# Substitutions in a minibinder against a Uma2 family endonuclease

The surface covered by this binder comprised an exposed strand, a neighboring helix with hydrophobic side chains, and a more polar stretch off to one side. It belonged to a bacterial Uma2 family endonuclease, and the 64-residue minibinder met it mainly with its own first strand and first helix.

Target sequence: MPLGVSEEEFLKIAAQAEEIGLRIEIAGDLPVFEFMPSYLHNDDAIRIFETIRPGPRAIAEGCGCHRAFDVIVRFGDGSFRRPDISIFCDRPPRTREAIRLVPTAVIEILSPSSITKDTQLSPSFYLSQGVKDVFVYDSDVQTVNHVRKDARKIFRAPIALETESGCLVAFPSPEPD

Starting binder: MEVIIMRIPAKELDEEVEEKIEKIIRIFADAKGKDPDDIVSVNREIIELEDGGLYIDIRFELKD

The two are predicted to dock like this:
């Protein structure tokens, strides 16, 4: 049976969970909690986030490659997801509500509490909802799994990659080279 | 009665995890406009997923 959680209920739950060190998503009908990110995780996320910009093809095609950090996205199936980094072709509205735009790309940074979700479950979900690129970064082994509808490739960081919409993203090593 | 199932990351069921479980249940109940007395039948189950990760599934019921 579907879990009947409204957006207002979800946002309240999410805010209160953060007070006790947890993040929440609703995956299908299952509320799933994760630990709040560590400094290591956030440092990796910020370093990746700062590199995101439109490349020449994104500019030519009208994608602004607007980056968003740790936002709640509500998808058409009613699920609430919270990718570490989202990239939007159109600028999302400045709101306290969940974002209803479909990101062109999402980036997940692995943590011990999210490994199965991020490696096995989330990429297929995001692609099914219209996200074009899913990146899963594992800082422990310095790899990026780049998942698209018809392609899945693993790269070793540091690496610079381009999304389907032409957005540029770089994945540095945790230690500067 | 509404049955709620949720999943949390945990490698073992210690006192700190038990406190988080209790708080999470109360958070859900409060968001649905329920009092603590409306929470019944709380159960916990440690599960292992395909990647070897350990989680706790929490099942509880809320009165109408």
């Amino acid at each position: 049976m579907p879990l009947g959680v409204s957006e207002e209920e979800f946002l309240k739950i999410a805010a209160q969970a953060e007070e006790i060190g947890l993040r929440i998503e609703i995956a299908g009908d299952l509320p799933v909690f994760e630990f709040m990110p560590s400094y290591l995780h956030n440092d990796d996320a910020i370093r990746i986030f700062e590199t995101i910009r439109p490349g020449p093809r994104a500019i030519a095609e009208g994608c602004g490659c607007h980056r968003a950090f740790d936002v709640i996205v509500r998808f058409g199936d009613g699920s609430f997801r919270r990718p570490d980094i989202s990239i939007f072709c159109d600028r999302p509205p400045r709101t306290r509500e969940a974002i209803r735009l479909v990101p062109t790309a999402v980036i997940e940074i692995l943590s011990p509490s999210s490994i199965t979700k991020d490696t096995q479950l989330s990429p297929s979900f995001y692609l099914s909802q219209g996200v074009k690129d899913v990146f899963v970064y594992d800082s422990d082994v310095q790899t990026v799994n780049h998942v698209r509808k018809d392609a899945r490739k693993i790269f070793r960081a540091p690496i610079a990659l381009e999304t389907e919409s032409g957005c540029l993203v770089a994945f540095p090593s945790p230690e500067p080279d | 009665m509404e049955v709620i199932i949720m999943r949390i990351p945990a490698k073992e069921l210690d006192e700190e995890v038990e406190e988080k479980i209790e708080k999470i249940i109360r958070i859900f109940a409060d968001a649905k406009g329920k009092d603590p007395d409306d929470i019944v039948s709380v159960n916990r189950e440690i599960i292992e997923l395909e990647d070897g990760g350990l989680y706790i599934d929490i099942r509880f019921e809320l009165k109408d």

All structures and binding outcomes here were computed, not measured. Each candidate was made from the incumbent, the best design so far, and its substitutions were carried forward only if it displaced that design.

## D51->L

Binder D51, in a loop, hydrogen-bonded to target T116 and packed against it. Seemingly, the D51->L variant's predicted affinity was about the same as the incumbent's.

Leucine gave up the hydrogen bond and lay against target Q120. Binder Y55 gained a hydrogen bond to the backbone of target S113, while binder K20 lost one to that of target I20. These exchanges may have balanced out, and the starting design stayed.

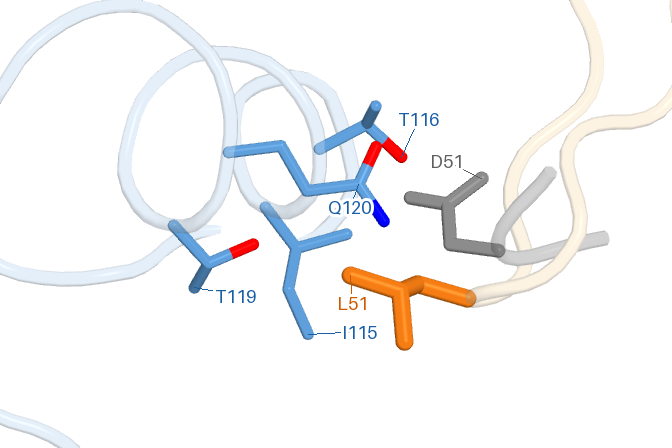
D51->L near target I115, T116, T119 and Q120, with the old side chain gray, the new one orange and target residues blue. Only one of the repeated predictions is pictured each time, with dashes for its possible hydrogen bonds; only those that persist from model to model count as bonds in the text.

## K11->E

Binder K11, also in a loop, had no steady contact with the target. The K11->E variant's predicted binding roughly paralleled the incumbent's.

Glutamate found no partner either, which probably explains why reversing the charge mattered so little. Elsewhere, binder F28 picked up target L3.

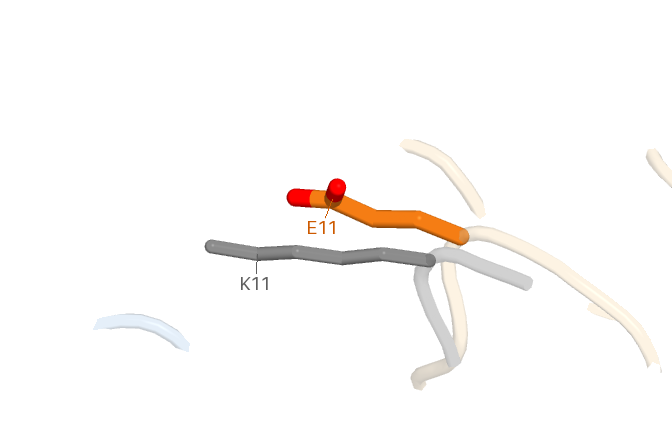
K11->E, with no target residue close enough to be drawn.

## I5->V + F28->V + A31->L

Binder I5, in the first strand, only grazed target L30 and P31. On the helix, F28 packed against target I13, I24, P31 and F33, and A31 against target I13. Introduced together, these substitutions severely impaired predicted binding.

The candidate could not be placed reliably on the target. Valine may have left a hollow at 28, or leucine may have crowded 31, but their effects could not be separated.

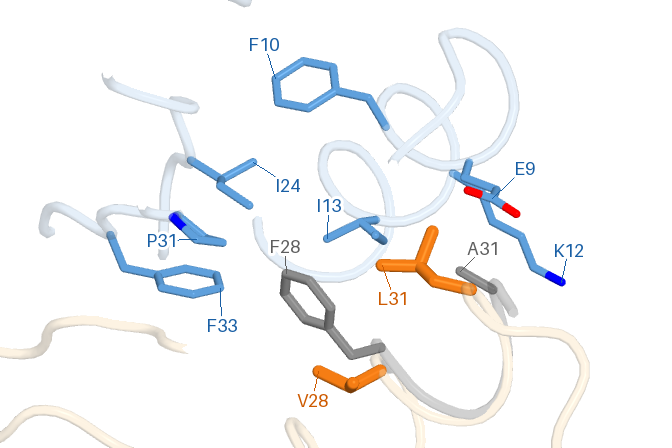
A31->L and F28->V laid onto the earlier design's pose, near target E9, I13, I24, P31 and F33.

## F28->L

Here binder F28, which bridged target I13, I24, P31 and F33, changed alone. Judged against the incumbent, F28->L conferred little change in predicted binding.

Leucine kept only target I13. Binder K20 gained packing on target L22 and F35, binder K32 moved its hydrogen bond from the backbone of target G4 to that of L3, and binder D30 lost its salt bridge to target K12. The aromatic ring appeared dispensable, perhaps because the helix could settle differently.

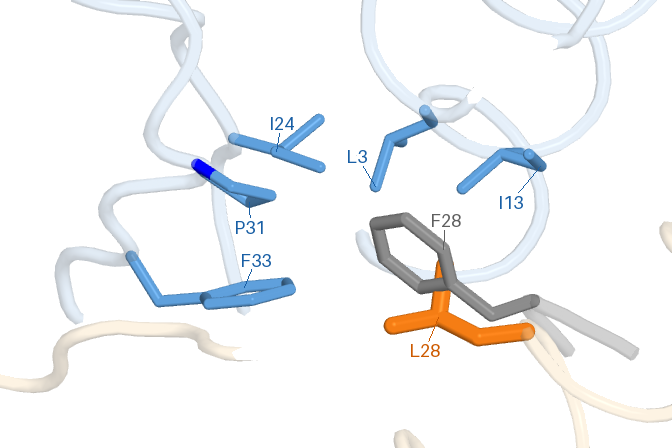
F28->L among target L3, I13, I24, P31 and F33.

## I27->H

Binder I27, on the helix, rested against target I13 and Q16. The I27->H variant's affinity was predicted to be far lower than the incumbent's.

No convincing bound arrangement emerged, and this single substitution was responsible. A flat, polar imidazole probably fitted poorly where a branched hydrocarbon had covered the target's helix.

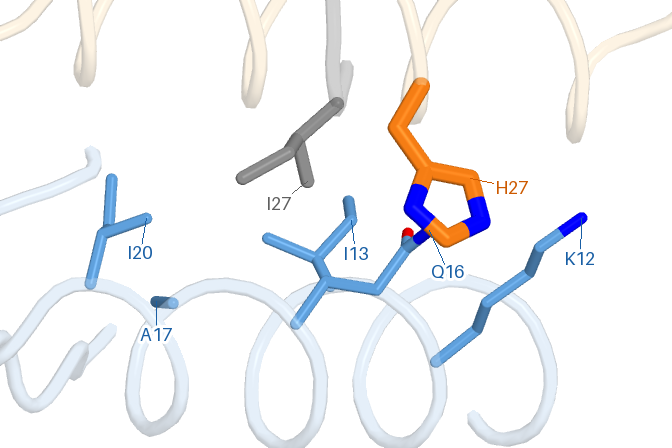
I27->H laid onto the earlier design's pose, near target K12, I13, Q16, A17 and I20.

## M6->L

Binder M6, in the first strand, packed on target P31 and F33. In the modelled complex, the M6->L variant's binding was on a par with the incumbent's.

Leucine touched the same residues, suggesting that a hydrophobic side chain of similar size could stand in for methionine.

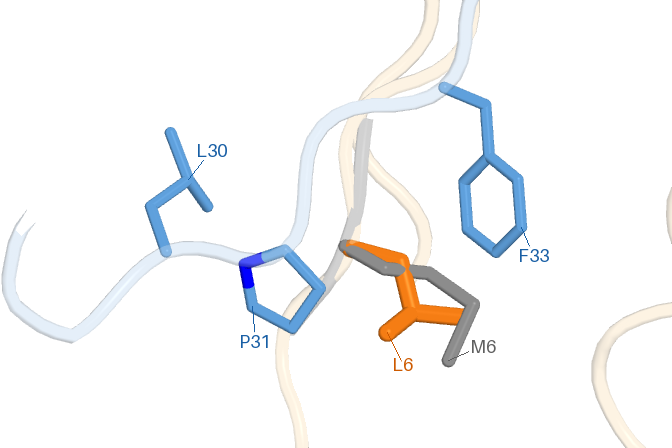
M6->L beside target L30, P31 and F33.

## R7->Y + K23->E + A31->S

Binder R7 packed on target L30 and paired its backbone with target P31 and F33. On the helix, K23 lay against target I20, and A31 against target I13. When introduced into this binder, the combination impaired predicted binding.

Tyrosine only brushed target F33, glutamate had no lasting contact, and serine hardly reached target E9. Both strand pairing and helix packing had receded, a plausible cause that could not be assigned to any one substitution.

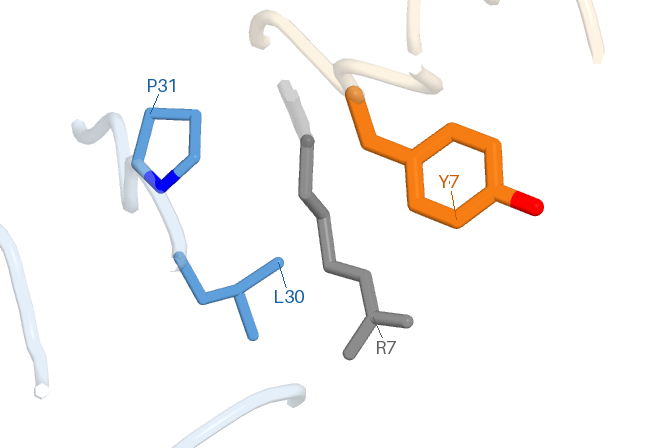
R7->Y beside target L30 and P31.

## R7->A + K23->L + A31->P

This candidate altered binder R7, which paired with the target strand, and K23 and A31, which touched target I20 and I13 respectively. Judged against the incumbent, it showed greatly diminished predicted binding.

Its position on the target was uncertain. Proline lacks the amide hydrogen that a helix needs and may have distorted this one, though alanine also removed the long side chain that had covered target L30.

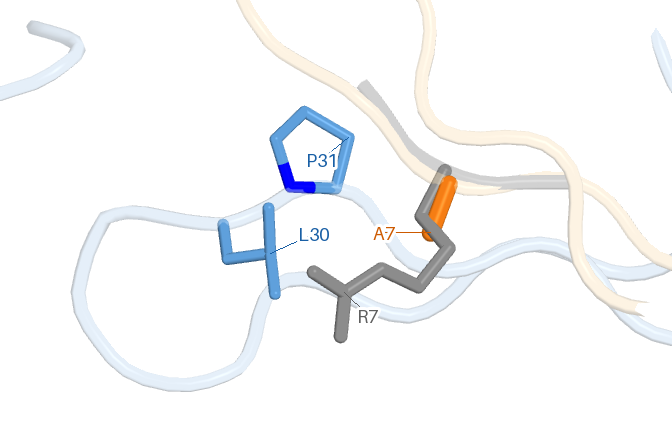
R7->A beside target L30 and P31.

## D51->Q

Glutamine replaced binder D51, the hydrogen-bonding partner of target T116. The D51->Q variant's computed affinity seemed much the same as the incumbent's.

Glutamine only skimmed target T116 and Q120, while binder I4 gained contact with target L3. The aspartate's hydrogen bond apparently contributed little.

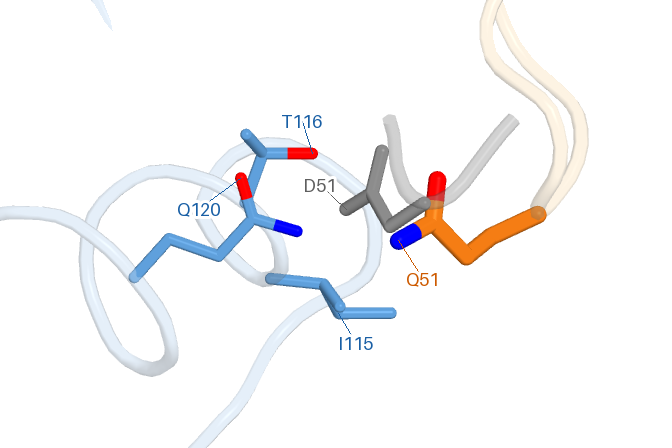
D51->Q near target I115, T116 and Q120, with the old binder laid onto the new pose.

## R7->M + D30->A + A31->R

Binder R7 lay along the target strand at L30, D30 formed a salt bridge with target K12, and A31 touched target I13. The variant's predicted binding fell far short of the incumbent's.

No dependable complex was obtained. Removing an acid and adding arginine near target K12 may have created repulsion, although the strand substitution could also have contributed.

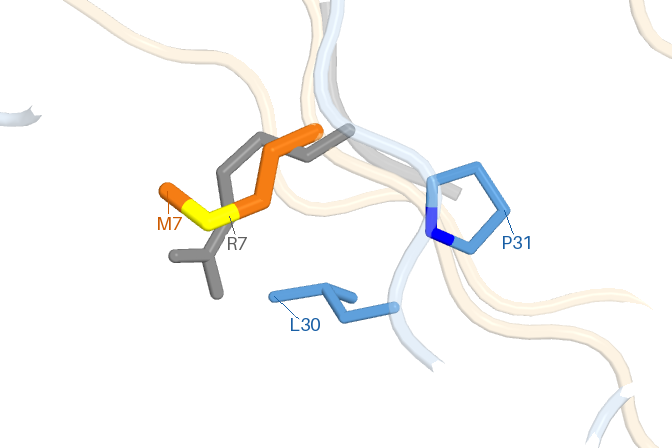
R7->M beside target L30 and P31.

## M6->V + D30->E + A31->E

Binder M6 covered target P31 and F33, while D30 and A31 met target K12 and I13 respectively. Together, these substitutions were predicted to impair binding severely.

The binder had no well-defined placement. Valine may have been too short to fill methionine's space, or glutamate at 31 may have been unwelcome beside hydrophobic I13 and acidic E9 of the target.

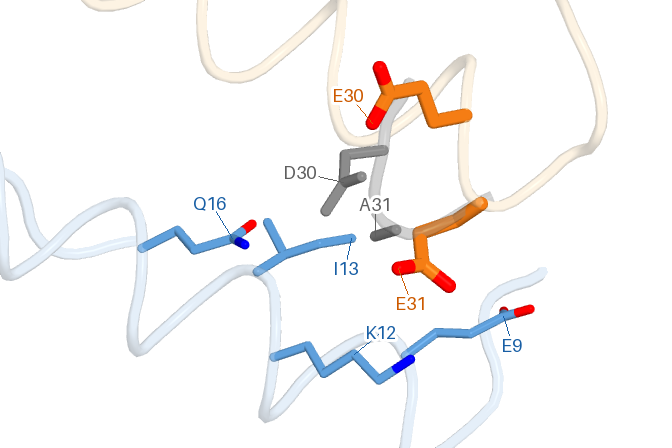
A31->E and D30->E near target E9, K12, I13 and Q16.

## D51->E

This substitution lengthened binder D51, which contacted target T116, while keeping its charge. Judged against the incumbent, D51->E conferred no appreciable change in predicted binding.

Glutamate left target T116 and packed on Q120, as leucine had. The position seemed largely indifferent to charge.

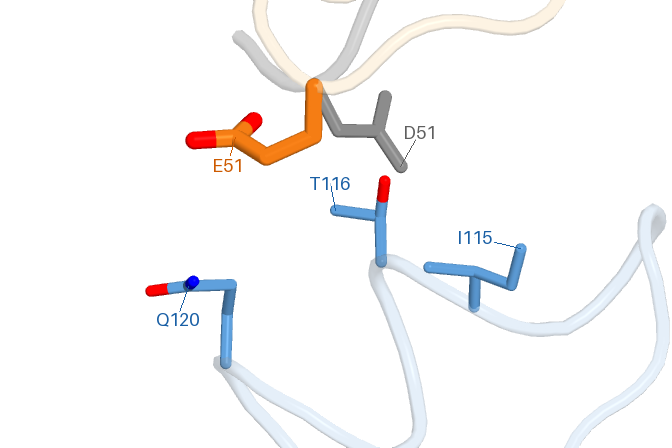
D51->E near target I115, T116 and Q120.

## A31->N

Binder A31, which rested on target I13, was now changed alone. Seemingly, the A31->N variant's predicted affinity matched the incumbent's.

Asparagine kept that contact, and binder K20 gained target L22. The salt bridge from binder D30 to target K12 disappeared, as did the hydrogen bond from binder K32 to target G4. Position 31 thus had room for a modest polar residue, a caution against blaming it for the earlier combined losses.

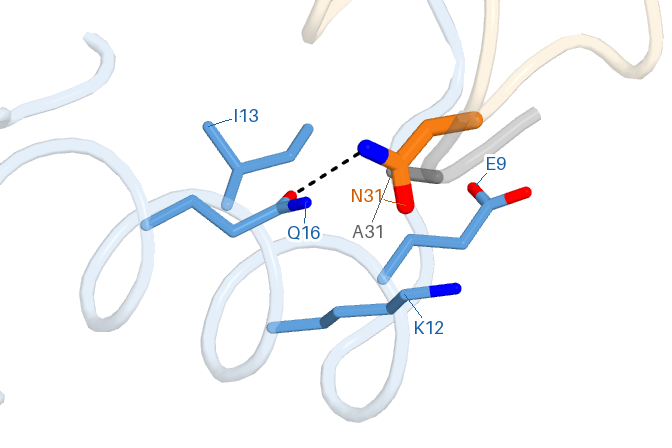
A31->N near target E9, K12, I13 and Q16.

## M6->D + D30->G + D51->T

Binder M6 packed on target P31 and F33, D30 paired with target K12, and D51 bonded to target T116. The variant was predicted to underperform the incumbent by a wide margin.

No trustworthy binding geometry was found. Aspartate at 6 would put charge against a hydrophobic patch, and glycine could loosen the helix, but neither was tested alone. The starting design remained the incumbent.

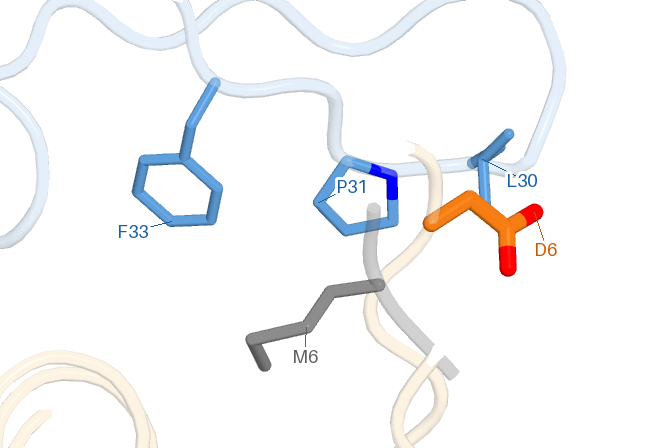
M6->D laid onto the earlier design's pose, beside target L30, P31 and F33.

## P9->I

Binder P9, in the first strand, packed against target F33, E34, F35 and S113. When introduced into this binder, P9->I greatly improved predicted binding, and the candidate became the incumbent.

Isoleucine packed on target V32 and S113 and formed a backbone hydrogen bond with target F33. Proline has no amide hydrogen to donate, so replacing it probably let the strand pairing extend. Binder R7, I8 and K11 also gained target V32, L22 and P112 respectively, while binder I24 lost packing on target L22, and D51 on target T116.

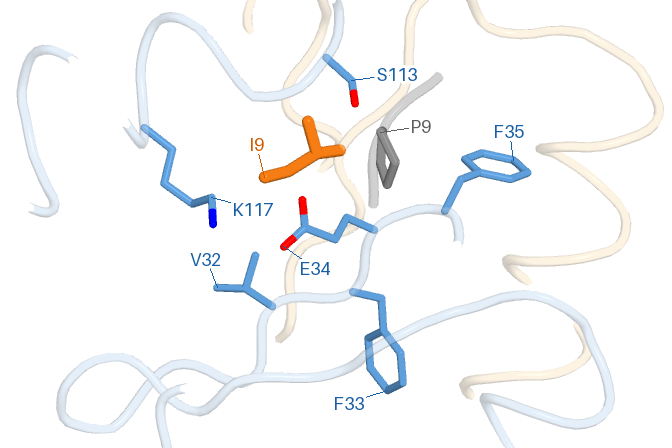
P9->I near target V32, F33, E34, F35, S113 and K117.

## I8->L + I9->L + K11->E

In the new incumbent, binder I8 packed on target L22 and F33, I9 touched target V32 and S113 and bonded to F33, and K11 touched target P112. Judged against that design, the combination conferred improved predicted binding, and all three substitutions were carried forward.

L8 kept the same partners. L9 retained the backbone bond and target V32, exchanging S113 for E34 and K117. E11 touched target P112 and S113, and binder D30 gained a hydrogen bond to target Q16. Leucine's different branching may have fitted better, but no substitution was isolated in this background.

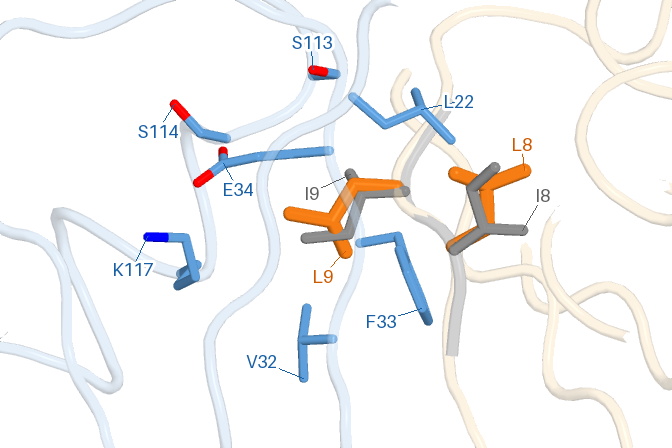
I9->L and I8->L near target L22, V32, F33, E34, S113 and K117.

## A10->N

Binder A10, at the end of the first strand, made only glancing contact with target S113. The A10->N variant's affinity was predicted to be lower than the incumbent's, so alanine stayed.

Asparagine packed on target F35, but binder L8 lost target L22, and binder D30 lost its bond to target Q16. The larger side chain may have nudged the binder out of its better fit.

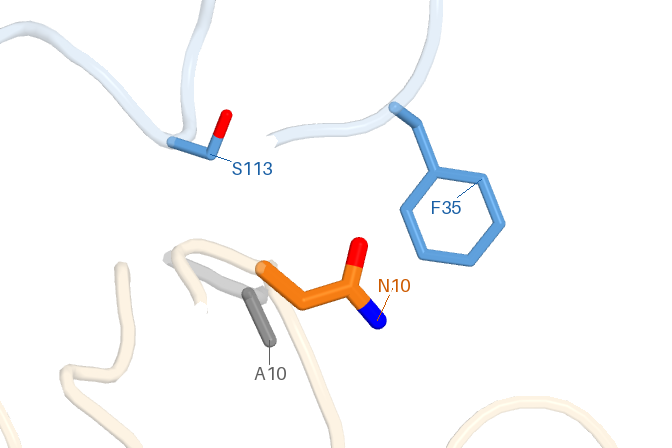
A10->N near target F35 and S113.

## D51->L

In this incumbent, binder D51 packed on target I115 and hydrogen-bonded to both the side chain and backbone of target T116. The D51->L variant's predicted binding roughly paralleled the incumbent's.

Leucine packed on target I115 and Q120, perhaps offsetting the lost hydrogen bonds. Aspartate was retained.

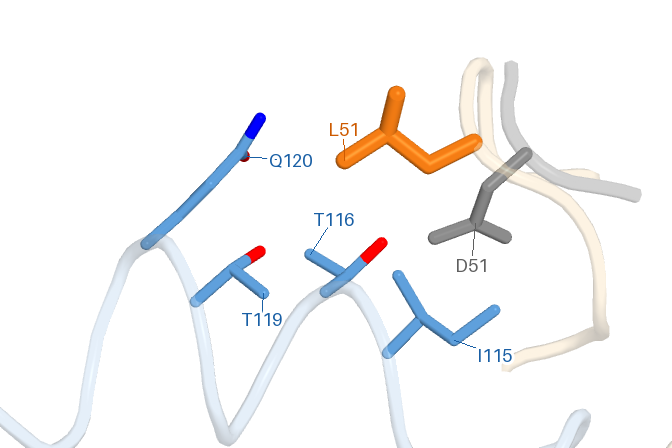
D51->L near target I115, T116, T119 and Q120.

## What the predictions favored

The best design carried I8->L + P9->L + K11->E. It had a confidently modelled interface and was predicted to bind far better than the starting design.

Final binder: MEVIIMRLLAEELDEEVEEKIEKIIRIFADAKGKDPDDIVSVNREIIELEDGGLYIDIRFELKD

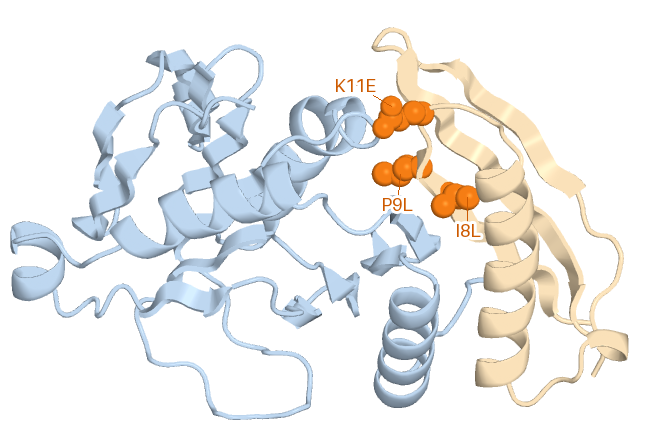
The whole final complex, with the target pale blue, the binder pale orange and side chains that differ from the start as orange spheres.

The predictions favored a binder strand that paired with target P31 and F33 through the backbone of positions 7 and 9. The clearest gain came from replacing proline at 9 with a hydrophobic residue able to donate a backbone hydrogen bond. Along that strand, the preferred arrangement had methionine or leucine at 6, arginine over target L30 and V32, leucine at 8 and 9, and alanine rather than asparagine at 10. Glutamate at 11 accompanied the best design.

On the binder's helix, the predictions favored hydrophobic cover for target I13, I20 and F33, supplied by I24, I27 and F28, with K20 and K23 also lying against target I20. Leucine was tolerated at 28 and asparagine at 31. Binder D30 and K32 formed salt bridges with target K12 and E9, although the former could be lost at little predicted cost, and position 51 accepted acidic, neutral polar and hydrophobic residues.

The clearest things to avoid were proline at 9 and histidine at 27. Changing several contacting residues of the strand and helix at once was also consistently disfavored.